The binding site on this target, an HMA domain-containing protein from a Euryarchaeota archaeon, mixes opposite charges with small nonpolar patches. One helix presents Arg20, Arg23 and Glu27 among Ala19, Val24 and Met26, with loops and a short strand alongside. A binder must accommodate both kinds of charge while fitting the surface between them.

Target sequence: MTTEHVLEVVGMTCGGCSARLQRVFMEKSGIISAEVDHEHGRAIIHADDSVTAHDIMEIVQSTGFDVK

Starting antibody Fv: VH: EVQLQQSGAELVKPGASVKLSCTASGFTFTSGSMHWVKQRPEQGLEWIGRINPDDSFTRYDPKFQGKATITADTSSNSAYLQVSSLTSEDTAVYYCARDDEELYVMAYWGQGTSVTVSS VL: DIQMTQTTSSLSASLGDRVTISCRASQDIDDDLNWYQQKPDGTVKLLIYYASNLQSGVPSRFSGSGSGTDYSLTISNLEQEDVATYFCQQEDNGIVTFGGGTKLEIK

The predicted pose of the binder on its target:
């Protein structure tokens, strides 16, 4: 069973930022896909139900970006 | 300074398995993923997969699923690649590479390990 | 599944030349494009990350450019030590793909 998480991410200014955040997500167990849009400050994460919204937020914050 | 030291060359018979090692130093081993890359003679680079040493989570290129197994040992700061059911197609140089922990790109590479599969 | 194409497999140039190596992706990869150098002895090094950023310790005569599906590595003022094979690389949802490589020789 999978869950979609939609986040507003602050601090992404370029395509390289989007790529880096996607790579960070894709290294974590339970993350199925990550779509990151730096132009709109949005990330759409599909993950196993065992991955909580708090886990997702911590991943984003670990990269130096913030979640609104 | 980040350094990756790979195990020595292997000469192995078809049908056997081989296990290659890559020992990392100069960084916190669990803070970045380790990758394995294959290069057949006179061919390009093929990504095999990676492991996140923090939780041992692995991801493989579909072409290597079931053929390659990547593991890590945090007590020895080492990653391993096991290649099973060896054929002549497995004759290659195998590289380990490590992500830069801030950029998440393969910034550090080992020297490569030559594997020759010969009858 | 994203394919990375380096249509030029081999390139010959003279010392001091300006050389451009091309890489094309089968779809927009949004600057998620890195360049690697493999010396004849097998040593591999990262040159450019995220399309245009120069890796620490890499000479400034190397530069990356492009966007969308089309990317280039440029070497200005070619030196003997630049004899190598150059690979582009991208990652999409955790799967890494390399281009086929472009071998550069000095004539």
């Amino acid at each position: 069973m999978t869950t979609e998480h939609v986040l507003e991410v602050v601090g992404m200014t370029c395509g390289g930022c989007s790529a880096r955040l996607q790579r960070v997500f894709m290294e974590k167990s339970g993350i199925i896909s990550a779509e990151v849009d730096h132009e709109h400050g949005r990330a759409i994460i599909h993950a196993d139900d065992s991955v909580t919204a708090h886990d997702i937020m911590e991943i984003v914050q670990s990269t130096g970006f913030d979640v609104k | 300074e980040v350094q990756l030291q790979q195990s020595g060359a292997e000469l192995v018979k078809p049908g056997a398995s081989v296990k290659l090692s890559c020992t990392a130093s100069g960084f916190t081993f669990t803070s970045g993923s380790m990758h394995w890359v294959k290069q057949r003679p006179e061919q390009g680079l093929e990504w095999i997969g990676r492991i996140n040493p923090d939780d041992s989570f692995t991801r493989y290129d579909p072409k290597f699923q079931g053929k390659a197994t990547i593991t890590a040992d945090t007590s020895s700061n080492s990653a391993y690649l096991q290649v099973s059911s060896l054929t002549s197609e497995d004759t290659a140089v195998y590289y380990c590479a490590r992500d830069d922990e801030e950029l998440y790109v393969m910034a550090y590479w080992g020297q490569g390990t030559s594997v020759t599969v010969s009858s | 599944d994203i394919q990375m194409t380096q249509t030029t497999s081999s390139l010959s140039a003279s010392l001091g030349d300006r050389v451009t190596i091309s890489c094309r992706a089968s779809q927009d990869i949004d600057d998620d494009l890195n360049w690697y150098q493999q010396k004849p002895d097998g040593t591999v090094k990262l040159l450019i990350y995220y399309a245009s950023n120069l890796q620490s310790g890499v000479p400034s005569r190397f530069s990356g450019s492009g966007s969308g599906t089309d990317y280039s590595l440029t070497i200005s003022n070619l030196e003997q030590e630049d004899v190598a094979t150059y690979f582009c690389q991208q990652e999409d949802n955790g799967i890494v793909t390399f281009g086929g490589g472009t071998k550069l020789e000095i004539k």

Binder residues are marked HC (heavy chain) or LC (light chain), and unmarked residues belong to the target. Numbering is sequential along each chain, not by an antibody scheme. All structures and binding changes are computed predictions, and none is measured. Each trial is compared with the parent sequence, the best design up to that point.

Trial 1 makes the swap LC G94Y in CDR-L3, where the glycine only grazes Met26. Should the binder carry this tyrosine, its affinity is predicted to fall sharply. No reliable pose emerges, so new contacts cannot be assigned. The loop may lack room for a ring or need the backbone freedom of glycine. The swap is dropped.

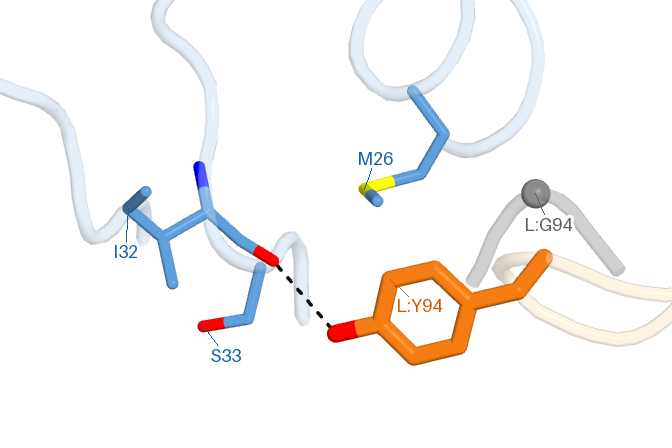
LC G94Y near Met26, Ile32 and Ser33, with the old side chain gray, the new one orange and target residues blue. Only one of the repeated predictions is pictured each time, with dashes for its possible hydrogen bonds; the text follows the consensus of the predictions, so the two can differ.

Trial 2 introduces LC N93D/G94D. Beside the glycine, LC Asn93 rests against Met26 and Ser33 and makes backbone hydrogen bonds with Gln22 and Ala34. With both aspartates, the modelled binder engages the target less readily, and neither is kept. The pose is again uncertain. Added negative charge or loss of the glycine could be responsible, but the pair does not separate these causes.

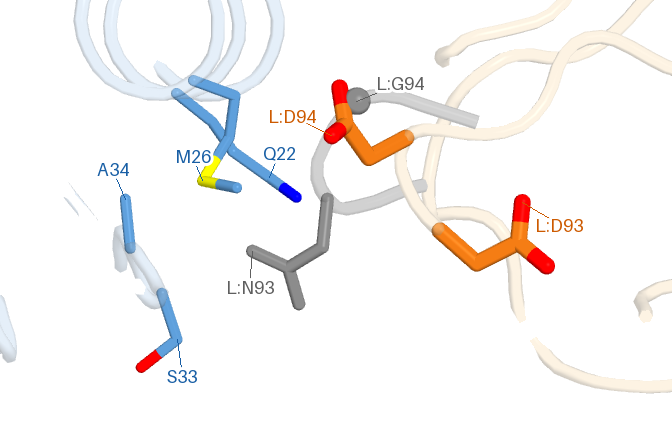
LC N93D/G94D with Gln22, Met26, Ser33 and Ala34.

Trial 3 tests HC G32R in CDR-H1, where the glycine has no consistent target contact. Carrying the arginine, the binder is expected to attach more firmly, and the swap enters the parent sequence. HC Arg32 only brushes Glu27, while HC Arg59 gains packing against Met26. A positive charge near Glu27 plausibly helps, though such light contact explains little by itself.

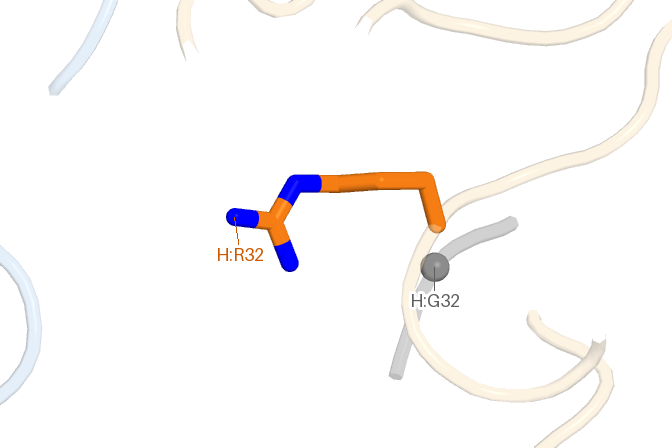
HC G32R, with no target residue near enough to be drawn.

Trial 4 combines HC Y104L with LC S52D. The CDR-H3 tyrosine lies against Arg20, Arg23, Val24 and Glu27 and makes a backbone hydrogen bond with Arg23, whereas the CDR-L2 serine has no steady contact. Predicted affinity after the pair is improved, and both are carried forward. HC Leu104 retains all but the Glu27 contact, and LC Asp52 stays off the target. HC Arg32 now packs on Glu27 and forms a salt bridge with it, while HC Ser33 and HC Phe57 lose their contacts there. The smaller leucine may give the arginine access, but neither swap can be credited alone.

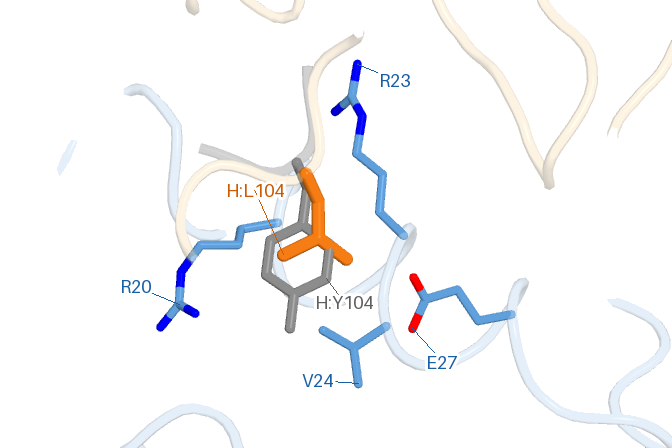
HC Y104L with Arg20, Arg23, Val24 and Glu27.

Trial 5 places HC R59L in CDR-H2. The arginine hydrogen-bonds to the backbone of Met26 and Ile31 and also packs on Met26. Judged against the parent sequence, the variant's computed hold is far looser. Leucine barely reaches Met26, and packing on Glu27 passes from HC Arg32 to HC Phe57. The likely cost is the loss of hydrogen bonds, which a hydrocarbon side chain cannot donate. The arginine stays.

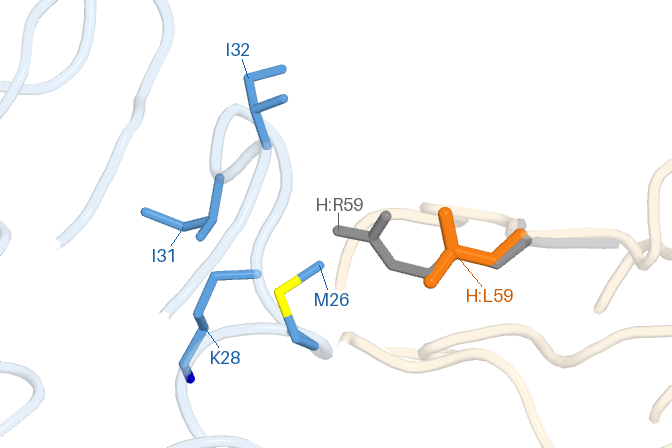
HC R59L with Met26, Lys28, Ile31 and Ile32.

Trial 6 examines HC E102W in CDR-H3, where the glutamate makes marginal contact with Arg20. If the binder carries tryptophan here, its predicted affinity falls, so the swap is set aside. HC Trp102 gains a backbone hydrogen bond with Arg20, but HC Arg32 now lies close to that same positive residue. Repulsion, or the bulk of the ring, may outweigh the new bond.

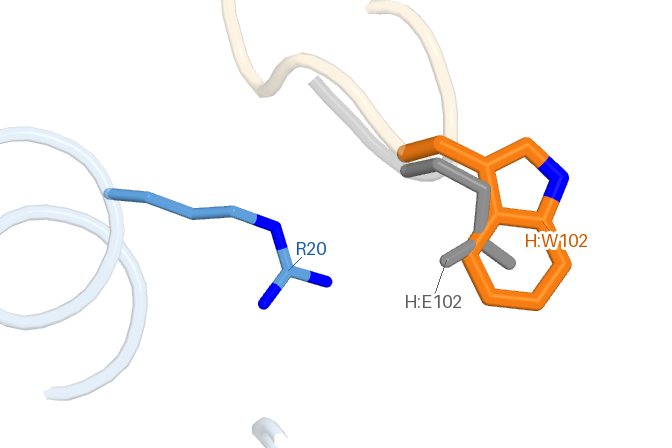
HC E102W beside Arg20.

Trial 7 makes LC Y50V in CDR-L2, whose tyrosine covers Gly16, Ala19 and Arg23. With valine, the binder is predicted to bind much less readily. Only the Gly16 contact survives. LC Glu91 loses its salt bridge with Arg23, LC Asn93 leaves Met26, and HC Arg32 nears Arg20, although HC Leu103 gains a backbone hydrogen bond with Arg23. Valine seems too short to span this surface and support the neighboring contacts. The tyrosine is retained.

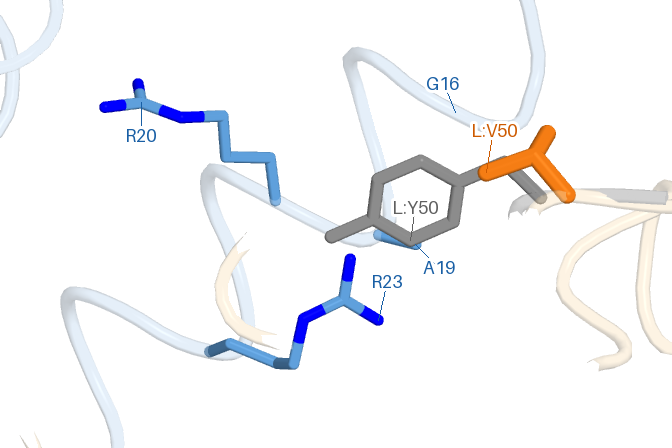
LC Y50V with Gly16, Ala19, Arg20 and Arg23.

Trial 8 pairs LC D30S/N93Q. The CDR-L1 aspartate hydrogen-bonds to His38, and the asparagine contacts Gln22, Met26, Ser33 and Ala34. Carrying both swaps, the binder is expected to attach with about equal firmness, and the parent sequence stands. LC Ser30 gives up His38 and merely skims Gly15, while LC Gln93 keeps all its predecessor's partners except Met26. LC Tyr50 gains a hydrogen bond to Arg23, and HC Arg32 loses packing on Glu27. The swaps could be individually neutral or could offset each other.

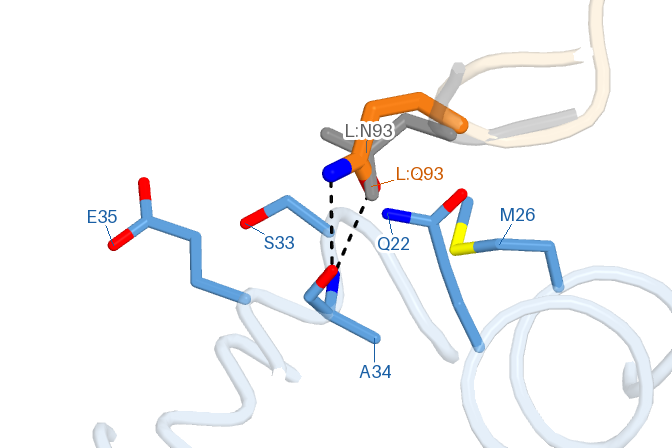
LC N93Q with Gln22, Met26, Ser33, Ala34 and Glu35.

Trial 9 tests HC F57M in CDR-H2, where the phenylalanine rests on the loop residues Lys28 and Ser29. Modelled affinity after the swap is reduced, and it is not adopted. Methionine touches Glu27 and Ser29 but misses Lys28. Glu27 gains a hydrogen bond from HC Ser33 and a salt bridge with HC Arg50, while losing packing from HC Arg32. The phenyl ring probably fits this loop better than a flexible chain does.

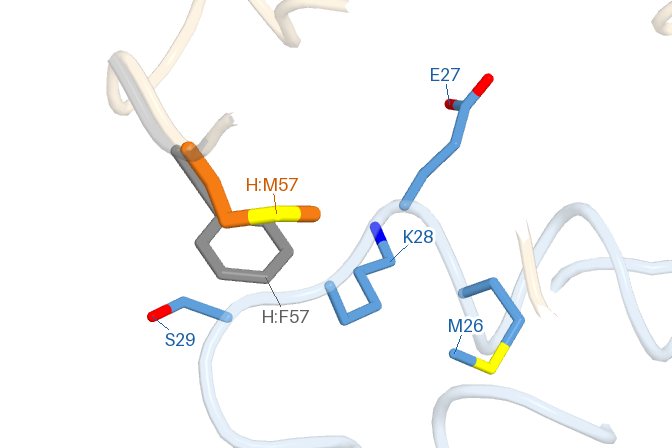
HC F57M with Met26, Glu27, Lys28 and Ser29.

Trial 10 introduces HC D99T in CDR-H3, where the aspartate sits near the like charge of Glu27. Relative to the parent sequence, the predicted hold is looser. Threonine scarcely touches Glu27, which gains hydrogen bonds with HC Ser33 and a salt bridge with HC Arg50 but loses both its packing and its salt bridge with HC Arg32. Despite the apparent repulsion, the aspartate may help organize the nearby arginines. It remains in place.

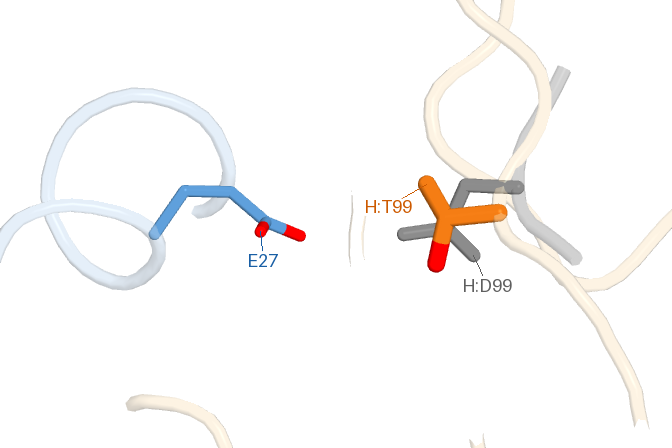
HC D99T beside Glu27.

Trial 11 makes LC N93Q alone, replacing the asparagine that packs on Met26 and Ser33 and bonds with Gln22 and Ala34. With this swap the binder's affinity is predicted to rise, and it joins the parent sequence. Glutamine preserves the hydrogen bonds and the Ser33 packing but releases Met26. These contacts do not explain the gain, though the longer amide may bond with less strain. The result also suggests that LC D30S cancelled a benefit in trial 8.

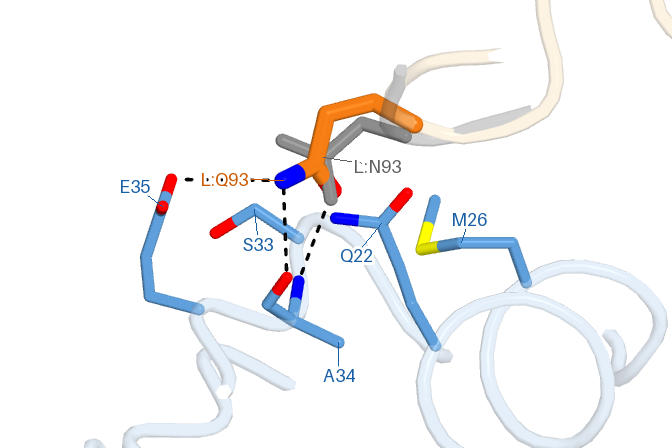
LC N93Q with Gln22, Met26, Ser33, Ala34 and Glu35.

Trial 12 tests HC E102P at the glutamate that lightly touches Arg20. The proline variant binds less readily in the model and is discarded. Contact with Arg20 remains marginal, and HC Arg32 loses packing on Glu27. The contacts say little here, but proline may restrict the shape of CDR-H3 unfavorably.

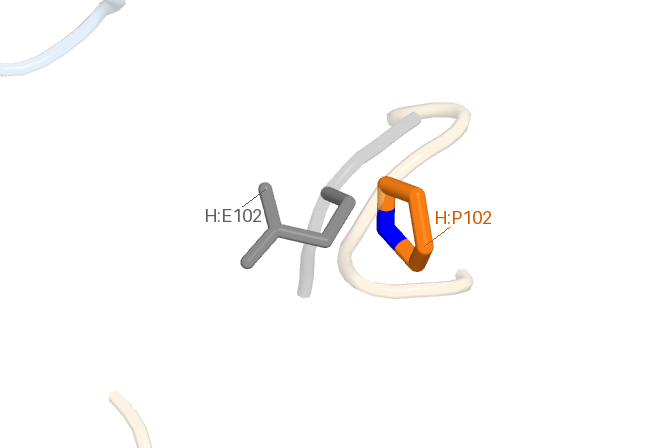
HC E102P, with no target residue within drawing range.

Trial 13 combines HC L104Y with LC Q93K. The leucine packs on Arg20, Arg23 and Val24, and the glutamine engages Gln22, Ser33 and Ala34. Carrying this pair, the binder is expected to attach far less firmly, and neither swap is kept. HC Tyr104 reproduces the leucine's contacts, but LC Lys93 loses the hydrogen bonds and only grazes Gln22 and Met26. HC Arg32 disengages from Glu27, HC Ser33 bonds there instead, and LC Asp30 loses His38. Both the missing amide and a tyrosine that displaces the arginine are plausible causes.

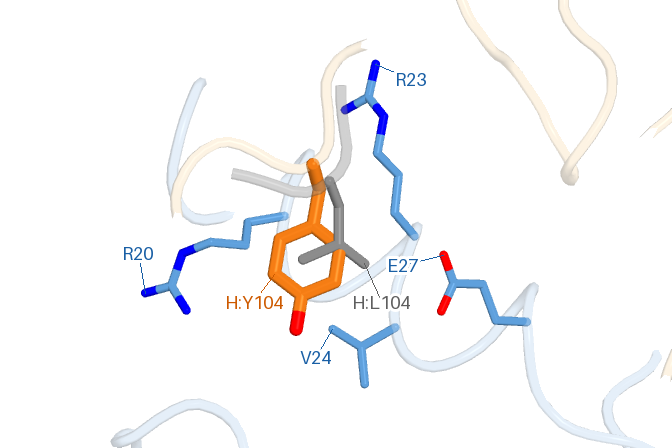
HC L104Y with Arg20, Arg23, Val24 and Glu27.

Trial 14 makes LC Y50F at the tyrosine lying across Gly16, Ala19 and Arg23. Predicted affinity is essentially unchanged, so the parent sequence is retained. Phenylalanine keeps Gly16 and Ala19, although its Arg23 contact and the packing of HC Arg32 on Glu27 lapse. Taken with the valine result, this suggests that the ring matters more than its hydroxyl.

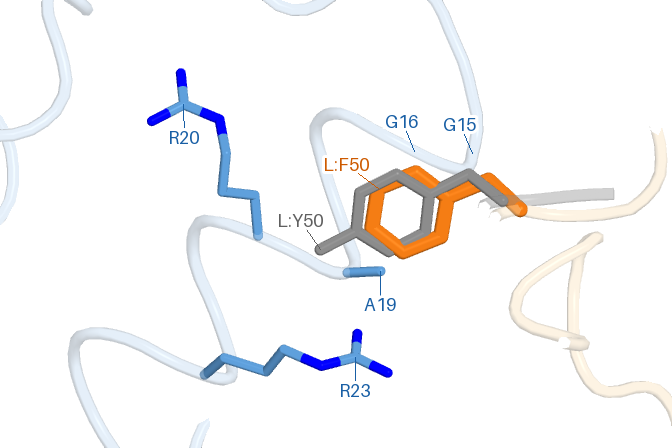
LC Y50F with Gly15, Gly16, Ala19, Arg20 and Arg23.

Trial 15 examines HC F57W. In the current parent sequence, the phenylalanine contacts Glu27, Lys28 and Ser29. Against that design, the variant's computed hold is looser, and the swap is dropped. Tryptophan packs only on Ser29, and HC Arg32 again loses packing on Glu27. Like methionine, it misses Lys28, suggesting that shape counts for more here than size or hydrophobicity.

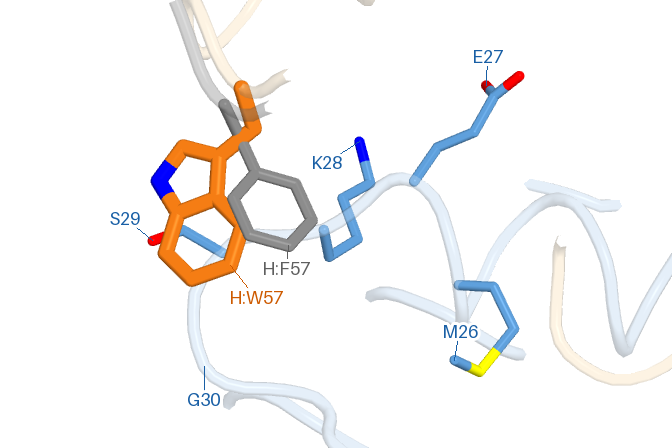
HC F57W with Met26, Glu27, Lys28, Ser29 and Gly30.

Trial 16 tests HC E102Q at the glutamate bordering Arg20. Should the binder carry glutamine, its predicted affinity holds about steady, and the parent sequence stands. The faint Arg20 contact persists. The charge thus appears dispensable, and the losses with tryptophan and proline more likely reflect bulk or loop geometry.

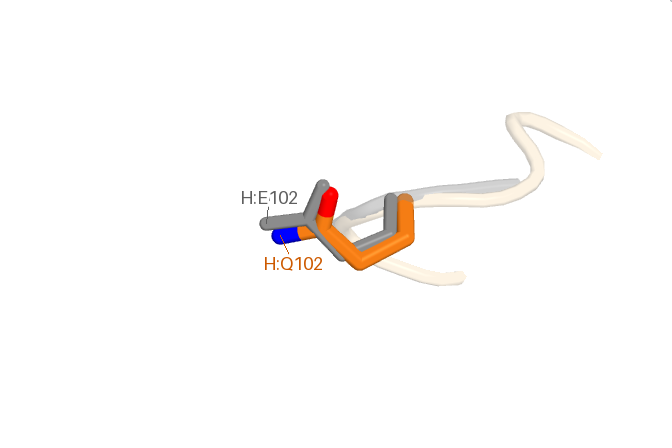
HC E102Q, with no target residue close enough to appear.

The best design overall is that of trial 11, carrying HC G32R/Y104L and LC S52D/N93Q. It is predicted to bind far better than the starting design, with a confidently modelled interface.

Final sequence: VH: EVQLQQSGAELVKPGASVKLSCTASGFTFTSRSMHWVKQRPEQGLEWIGRINPDDSFTRYDPKFQGKATITADTSSNSAYLQVSSLTSEDTAVYYCARDDEELLVMAYWGQGTSVTVSS VL: DIQMTQTTSSLSASLGDRVTISCRASQDIDDDLNWYQQKPDGTVKLLIYYADNLQSGVPSRFSGSGSGTDYSLTISNLEQEDVATYFCQQEDQGIVTFGGGTKLEIK

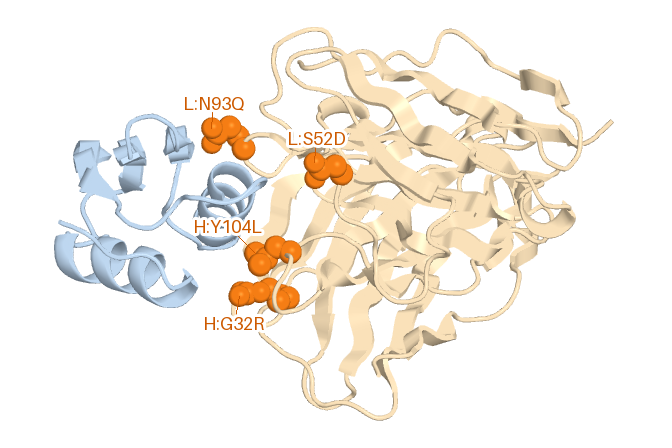
The final complex, with the target pale blue, the binder pale orange and the side chains changed from the start as orange spheres.

The predictions favor a binder that meets each charged flank of the helix with its opposite: HC Arg32 at Glu27, and LC Asp32 and LC Glu91 at Arg23. Nonpolar contact comes from leucine at HC 104, tyrosine or phenylalanine at LC 50, and phenylalanine specifically at HC 57. The target's exposed backbone calls for hydrogen-bonding side chains, namely HC Arg59, HC Asn52 and an amide at LC 93, preferably glutamine. LC Asp30 appears worth keeping for His38, and HC 102 accepts either glutamate or glutamine. The predictions disfavor replacing LC Gly94 with tyrosine, adding charge at LC 93 or LC 94 (tested only in paired swaps), shrinking LC 50 to valine, making HC 59 nonpolar, and placing tryptophan or proline at HC 102. They also favor keeping HC Asp99, even though it sits beside a like charge.